# A helical minibinder on a Bacteroidota sigma factor

The surface covered by this binder was a largely hydrophobic patch of helices, bordered by lysines, an arginine and a tyrosine. It belonged to a Sigma-70 family RNA polymerase sigma factor from Bacteroidota, possibly represented here by a single domain.

Target sequence: MTTDLIRQFNRGHQAAFTTIYDCYQPAIFYFVKKFIPDTAEAEDITAETFIKLWKRRENFDNERSIASFLHITARNASIDWLRSEKKEVHNRQNLIYLLSQDQYTEFQEDIKGEVLRLIKMEIDRLPLKTKQVLLMSYVEGKSNEEIAQLLNIRNQSVRNHKARALNLIRLAIIKNKWLITVMVIL

Starting minibinder, 63 residues: EKSPLSKEERDRLLAFLVFYVQLFLNLIEAAEESGDEEVDEFVEPILETIVSLVLRLIRAEDQ

Folding the sequences together gives this model.
Amino acid sequence: MTTDLIRQFNRGHQAAFTTIYDCYQPAIFYFVKKFIPDTAEAEDITAETFIKLWKRRENFDNERSIASFLHITARNASIDWLRSEKKEVHNRQNLIYLLSQDQYTEFQEDIKGEVLRLIKMEIDRLPLKTKQVLLMSYVEGKSNEEIAQLLNIRNQSVRNHKARALNLIRLAIIKNKWLITVMVIL
Amino acid sequence: EKSPLSKEERDRLLAFLVFYVQLFLNLIEAAEESGDEEVDEFVEPILETIVSLVLRLIRAEDQ
Repeated sequence: MTTDLIRQFNRGHQAAFTTIYDCYQPAIFYFVKKFIPDTAEAEDITAETFIKLWKRRENFDNERSIASFLHITARNASIDWLRSEKKEVHNRQNLIYLLSQDQYTEFQEDIKGEVLRLIKMEIDRLPLKTKQVLLMSYVEGKSNEEIAQLLNIRNQSVRNHKARALNLIRLAIIKNKWLITVMVIL
Repeated sequence: EKSPLSKEERDRLLAFLVFYVQLFLNLIEAAEESGDEEVDEFVEPILETIVSLVLRLIRAEDQ
């Protein structure tokens, strides 16, 4: 995020708010959903968090203050929901305790875990032979020639498996760059 | 050796993963702004490092 974007947001430019919303909403929803089992309710808490951000738009000096406000506001709304919910909530008191002890650094760690999960999902979707090539190369340290011999394929086929896998992972990271934008701020 | 990663080792690998993913995205953004097509040579080793880190983390969790 740029300093100009923050200035535009402070001045009430809705396009700046939309940019901030698109950037942070997935991370805030991810956080809320960990503690609020009902998806519709987690969406409502997330939306209300951004409404509160908008109402206080003049009060933010930088991106970090926006990110911190969003996290604290969502955390407090989640605690309030858990305390007021009439229906039985599994592990209610433990969830309230965890949220009460929640720190900004724990939110950062959750996002790091999500980066791992995202890339793991892409690797899990690869054809079996391609996954074997990646494991042999990057974990076991085998050369392309060794892999080619072990799998009874050409050296060029080994290189092609690697290139295809790297390209798919490249695209997956770019598609989900919102995770990294949040981590830079945090 | 097939010992599971300690919590500290796992946290260190995760921090490296995030660093390299951020480095990758910064390089791609800079290349798009400049129109430099040669950035791909610098990006490939970073992607390989990302894959290596993820695979090491996955293997440790499967044990």

All structures and effects on binding were computed with a model, and none was measured. Residues numbered above 100 belong to the target, and all others named here belong to the binder.

The binder's first helix laid Leu14 and Leu17 against target Leu116, and Val21, Phe24 and Leu25 around Ile173. Its second helix ran from a salt bridge between Asp40 and Arg170, past a hydrogen bond between Glu48 and Tyr138, to nonpolar contacts around Val54 and Leu55. Each variant was made from the best design so far and compared with it.

## The middle of the second helix and its flanks

Under V54I+L55F, the predicted affinity moved downward. Val54 had touched target Leu116, Ile119 and Ile123, whereas Ile54 kept only the isoleucines. Phe55 met the same residues as Leu55, and Glu48 lost its hydrogen bond to Tyr138. The added bulk found no new partners and may have shifted the helix.

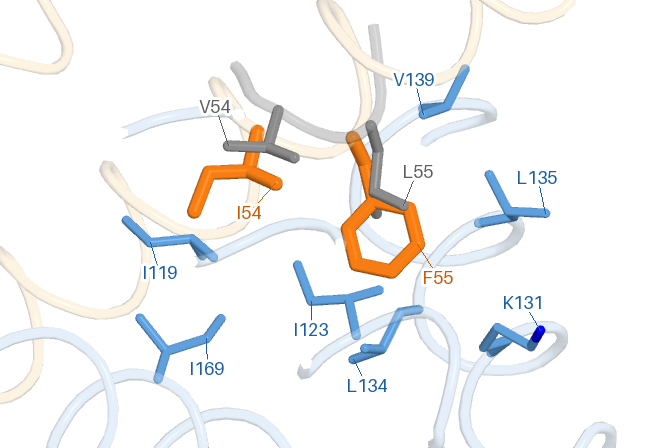
V54I+L55F near Ile119, Ile123, Leu134, Leu135 and Val139, with old side chains in gray, new ones in orange and target residues in blue. Here and below, any dashes link polar atoms that lie close in one sampled model; a bond that most other predictions lack is treated as absent in the text.

With E48K+V54L engineered into the binder, the target was predicted to find it a far looser partner. Lysine reversed the charge of the side chain bonded to Tyr138, while leucine lengthened the one facing Ile119 and Ile123. The complex could not be modelled reliably, so neither effect could be traced.

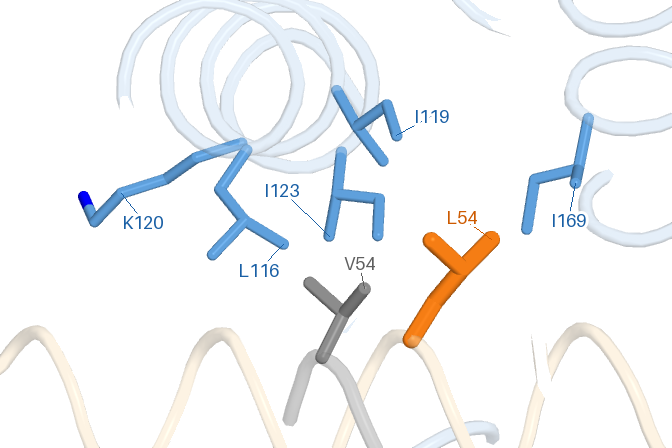
V54L among target Leu116, Ile119, Lys120, Ile123 and Ile169.

The modelled interface after L25F+L47Y was much less stable. Leu25 had nestled among target Ile173, Ile174, Lys177 and Ile180, and Leu47 had lain against Arg170. Rigid aromatic rings may have fitted these leucine sites poorly, although no dependable arrangement emerged to show it.

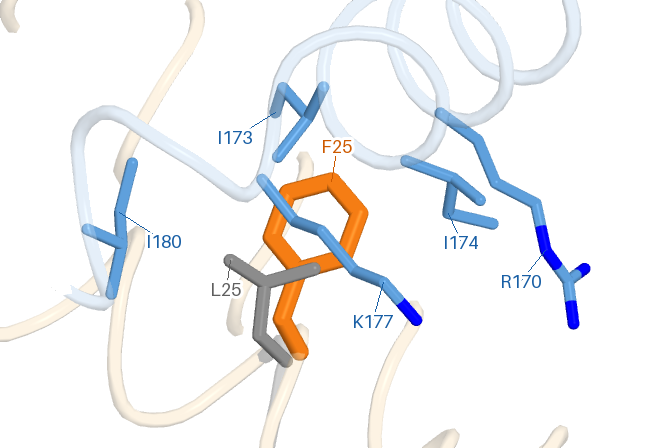
L25F laid onto the earlier design's pose, beside target Ile173, Ile174, Lys177 and Ile180.

Computed affinity after R10I+V54Y stood below that of the starting design. Arg10 had only grazed Leu116, and Ile10 made no lasting contact. Tyr54 kept the valine's partners and reached Lys120, while Leu17 gained Ile119. However, binder Ile50, Leu55 and Leu57 lost Ile173, Ile123 and Leu116, respectively, as though the ring propped its neighbours away from the target.

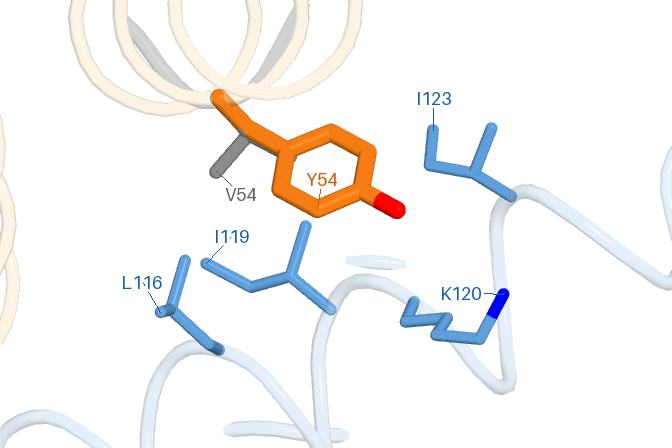
V54Y near target Leu116, Ile119, Lys120 and Ile123, with the old binder laid onto the new pose.

For E48R+E61S, the computed verdict was a loss. Arg48 still leaned on Tyr138 but lacked the glutamate's hydrogen bond and its contact with Leu166. Ser61 gave up a marginal touch on Leu116. Elsewhere, Leu47 gained Leu166 and Val21 lost Ile173. A carboxylate can accept a hydrogen bond from a tyrosine hydroxyl and a guanidinium group cannot, which may explain part of the loss.

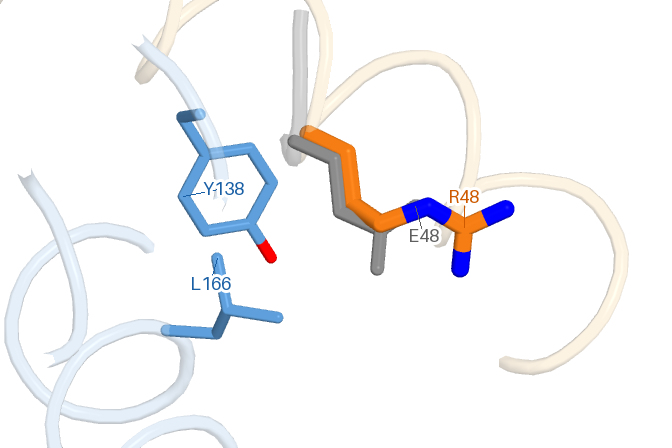
E48R beside target Tyr138 and Leu166.

Under I50V+L57I, the predicted affinity rose. Ile50 had rested on target Ile173, whereas the shorter Val50 only brushed it and Ile119. Ile57 met Leu116 just as leucine had. These contacts did not explain the gain. Both replacements were carried forward in the new best design so far.

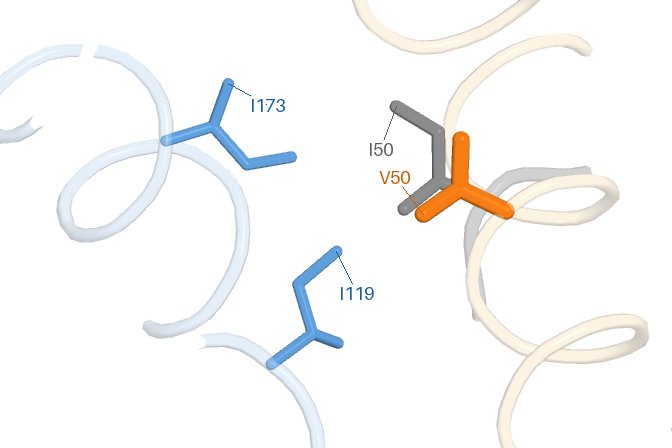
I50V beside target Ile119 and Ile173.

## The stretch facing target Tyr138, Leu166 and Arg170

With S6T+S52R, the target was expected to find the binder an essentially unchanged partner. Position 6 lay in a loop and had no regular contact as either serine or threonine. Ser52 had formed a hydrogen bond to the backbone of Tyr138, and Arg52 lay against that residue instead, perhaps an even exchange. The variant was set aside.

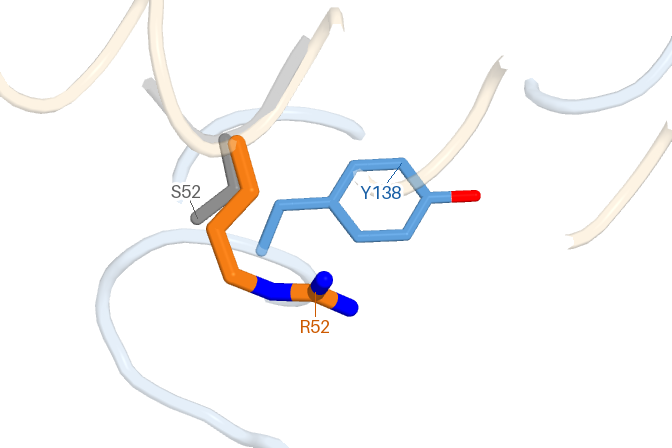
S52R beside target Tyr138.

After L47K+E48W, the predicted interface was far less stable. Lys47 put a positive charge where leucine had touched target Arg170, and Trp48 substituted a large ring for the carboxylate bonded to Tyr138. Repulsion and crowding were both plausible, but the binder could not be placed with any certainty.

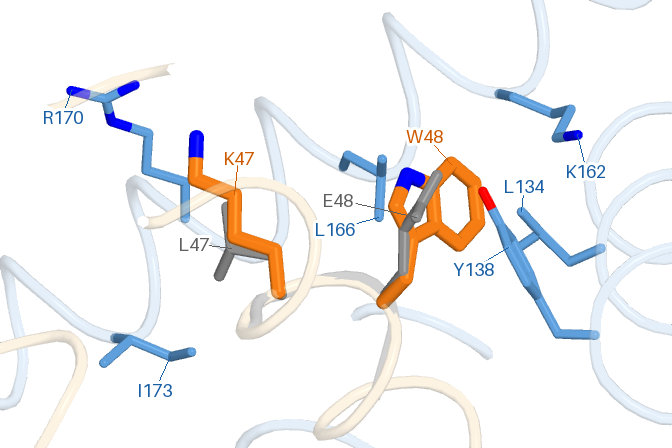
L47K+E48W laid onto the earlier design's pose, near target Tyr138, Leu166 and Arg170.

Modelled affinity after L47N+R56G stood far below that of the best design so far. Asparagine offered a short polar group where leucine had lain along Arg170. Arg56 had only skimmed Tyr138 and Val139, but glycine and asparagine both favor helices less than the residues they replaced. With no trustworthy structure, a weakened helix remained a conjecture.

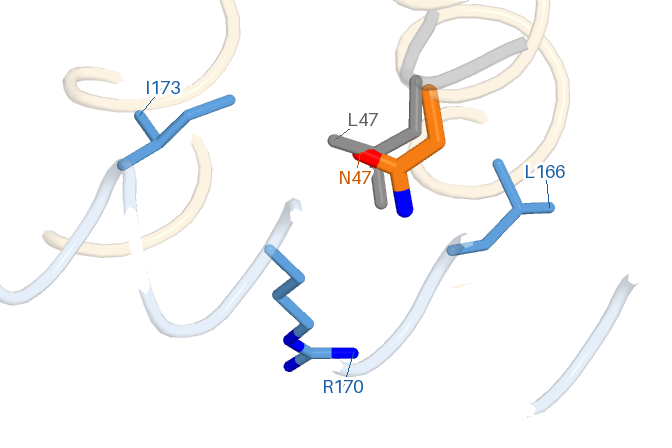
L47N laid onto the earlier design's pose, near target Leu166, Arg170 and Ile173.

The predicted verdict on D40E+E44K was a large loss. Asp40 had paired with target Arg170, and Glu44 had touched Leu166. Glu40 preserved the charge at greater length, while Lys44 reversed a charge near the same arginine and may have been repelled. No reliable complex was available to check this.

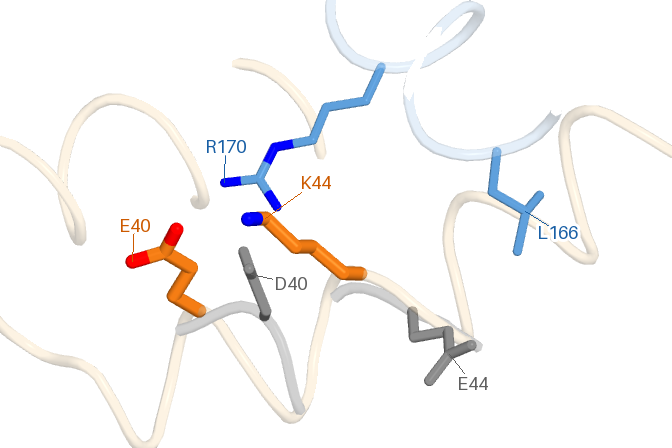
D40E+E44K laid onto the earlier design's pose, beside target Leu166 and Arg170.

Under E48L+L55M, the computed affinity fell. Leu48 still covered Tyr138 and Leu166 but could form no side-chain hydrogen bond. Met55 held Leu135 and Val139 while losing Ile123 and Leu134, suggesting that branched leucine filled this site better. Nearby packing rearranged in both directions, and Ser52 lost its bond to the Tyr138 backbone.

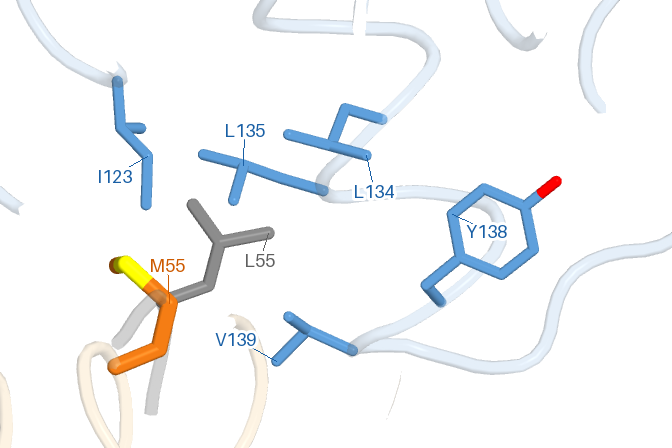
L55M among target Ile123, Leu134, Leu135, Tyr138 and Val139.

## Around target Leu116 and Ile119

Given L17W+R59Q, the binder was predicted to be a looser partner. Trp17 retained target Val115 and Leu116 and added Ile119 and Met183, while Gln59 touched Leu135 as arginine had. Although Val18 and Leu47 found new partners, Val18 lost Lys112, Gln22 lost Ile180 and Phe24 lost Ile174. The indole may have won its contacts by displacing the rest of the first helix.

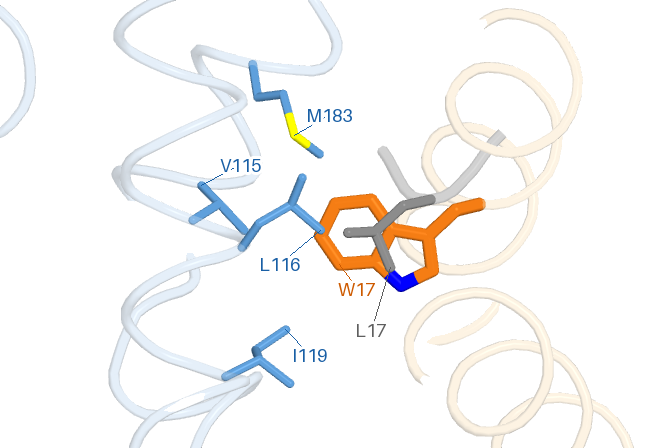
L17W against target Val115, Leu116, Ile119 and Met183.

The computed interface after E44V+V54W was much less stable. Val44 no longer reached Leu166. Trp54 kept Ile119 but exchanged Leu116 and Ile123 for Ile169 and Ile173. On the first helix, Leu17 came off Val115 and Leu116, and Val18 off Lys112. Gains elsewhere, including a salt bridge from Arg10 to Glu109, apparently could not offset the disturbed packing.

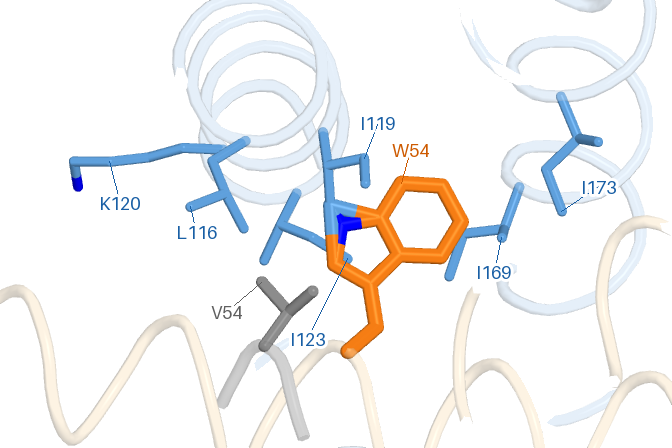
V54W among target Leu116, Ile119, Ile123, Ile169 and Ile173.

Predicted affinity after Q22R+I57K stood far beneath that of the best design so far. Position 22 moved from target Ile180 to Met183, Lys57 still touched Leu116, and Val54 and Leu55 even gained neighbours. Contacts alone did not account for the drop. One possible cost was that of stripping water from charged groups beside nonpolar residues.

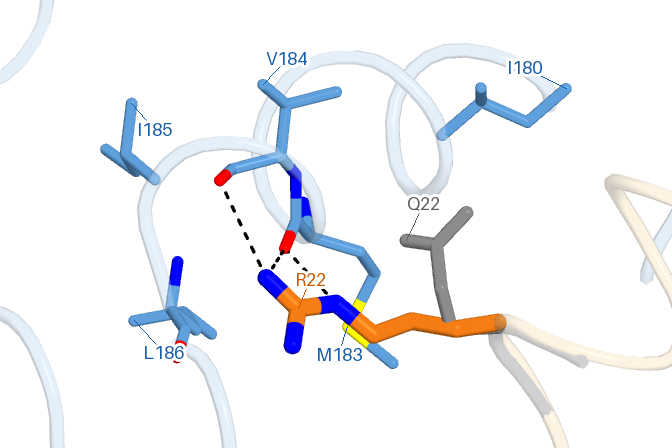
Q22R near target Ile180, Met183 and Val184.

For S52R+V54A, the modelled verdict was a gain. Arg52 again traded the backbone hydrogen bond for packing against Tyr138, and Ala54 touched only Ile119. Around it, Leu17 gained Ile119, Val18 gained Val115 and Ile58 gained Leu116, although Val18 left Met183 and the Asp40 salt bridge to Arg170 disappeared.

A smaller residue at 54 may have let both helices settle closer. The neutral result of S6T+S52R fitted that reading, but V54A was never tested alone. Both replacements were carried forward, joining I50V+L57I.

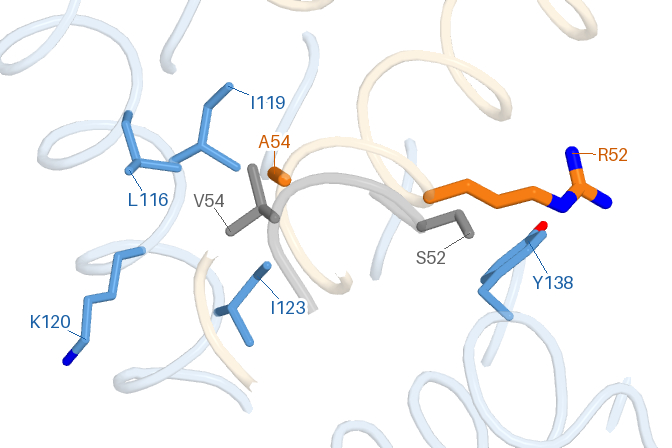
S52R+V54A beside target Leu116, Ile119, Ile123 and Tyr138.

## Along the target helix from Leu166 to Lys177

Under L47V+E48Y, the expected affinity dropped steeply. Val47 kept the leucine's contacts with Leu166 and Arg170. Tyr48 touched Tyr138 but lost both the hydrogen bond and Leu166. The return of the Asp40 salt bridge and a new contact between Leu55 and Tyr138 evidently did not compensate.

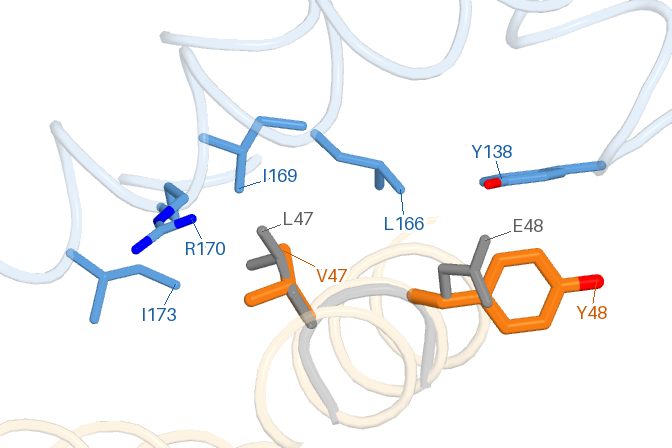
L47V+E48Y near target Tyr138, Leu166 and Arg170.

With L25I+I57L built in, the target was predicted to hold the binder about as tightly as before. Ile25 lost Ile174 but kept Ile173, Lys177 and Ile180, and the restored Leu57 stayed on Leu116. Binder Glu29 gained a salt bridge to Lys177, while Ile58 lost Leu116. These small changes may have cancelled, and neither replacement was kept.

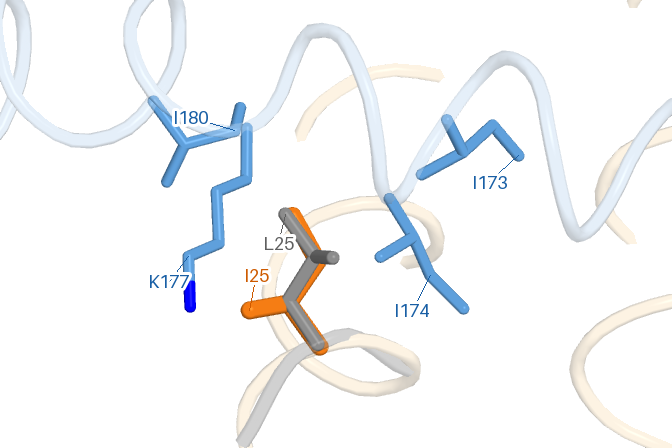
L25I among target Ile173, Ile174, Lys177 and Ile180.

After F24D+A60D, the modelled interface was less stable. Phe24 had spread across Arg170, Ile173 and Ile174, whereas Asp24 made only a salt bridge with Arg170. Position 60 had no persistent contact before or after. Binder Ile28 reached Arg170 and Ile174, and Val43 reached Arg170, but these contacts and the ion pair seemed a poor substitute for the ring's nonpolar surface.

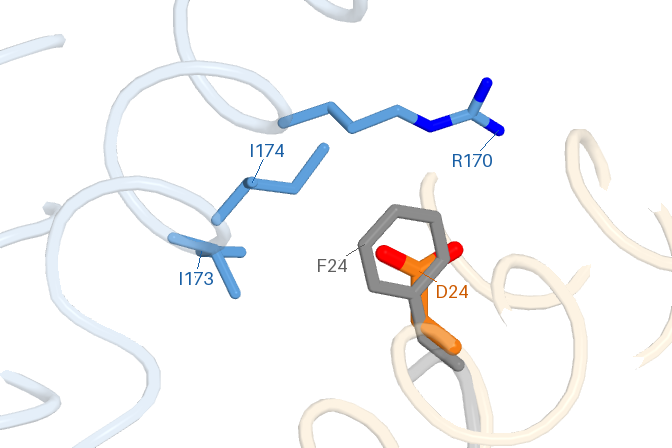
F24D beside target Arg170, Ile173 and Ile174.

## The interface as a whole

The best design overall carried I50V+S52R+V54A+L57I. It was predicted to bind better than the starting design, and its interface was modelled with confidence.

Final sequence: EKSPLSKEERDRLLAFLVFYVQLFLNLIEAAEESGDEEVDEFVEPILETVVRLALRIIRAEDQ

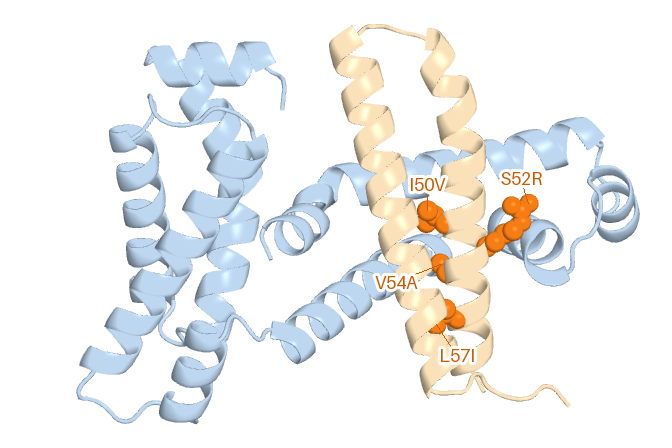
The whole final complex, with the target in pale blue, the binder in pale orange and the side chains of I50V+S52R+V54A+L57I as orange spheres.

Because replacements always came in pairs, the preferences at single positions were inferences. The predictions favored a closely fitted hydrophobic face. On the first helix, Leu14, Leu17 and Val18 covered the region around target Leu116, while Val21, Phe24 and leucine or isoleucine at 25 surrounded Ile173. On the second, Val51, Leu55, Ile58 and a branched aliphatic residue at 57 supplied the packing, with valine at 50 and alanine at 54 keeping the middle compact.

Toward target Tyr138 and Arg170, the predictions favored keeping Glu44, Leu47 and Glu48, since every variant that changed one of them fared worse. Glu48 appeared to be the most valuable polar contact, whereas the best design managed without the Ser52 hydrogen bond or the Asp40 salt bridge. The changes to avoid were anything larger than valine at 54, aromatic rings in place of interface leucines, new positive charges at 44, 47 or 48, and charged groups against the nonpolar surface at 22, 24 or 57.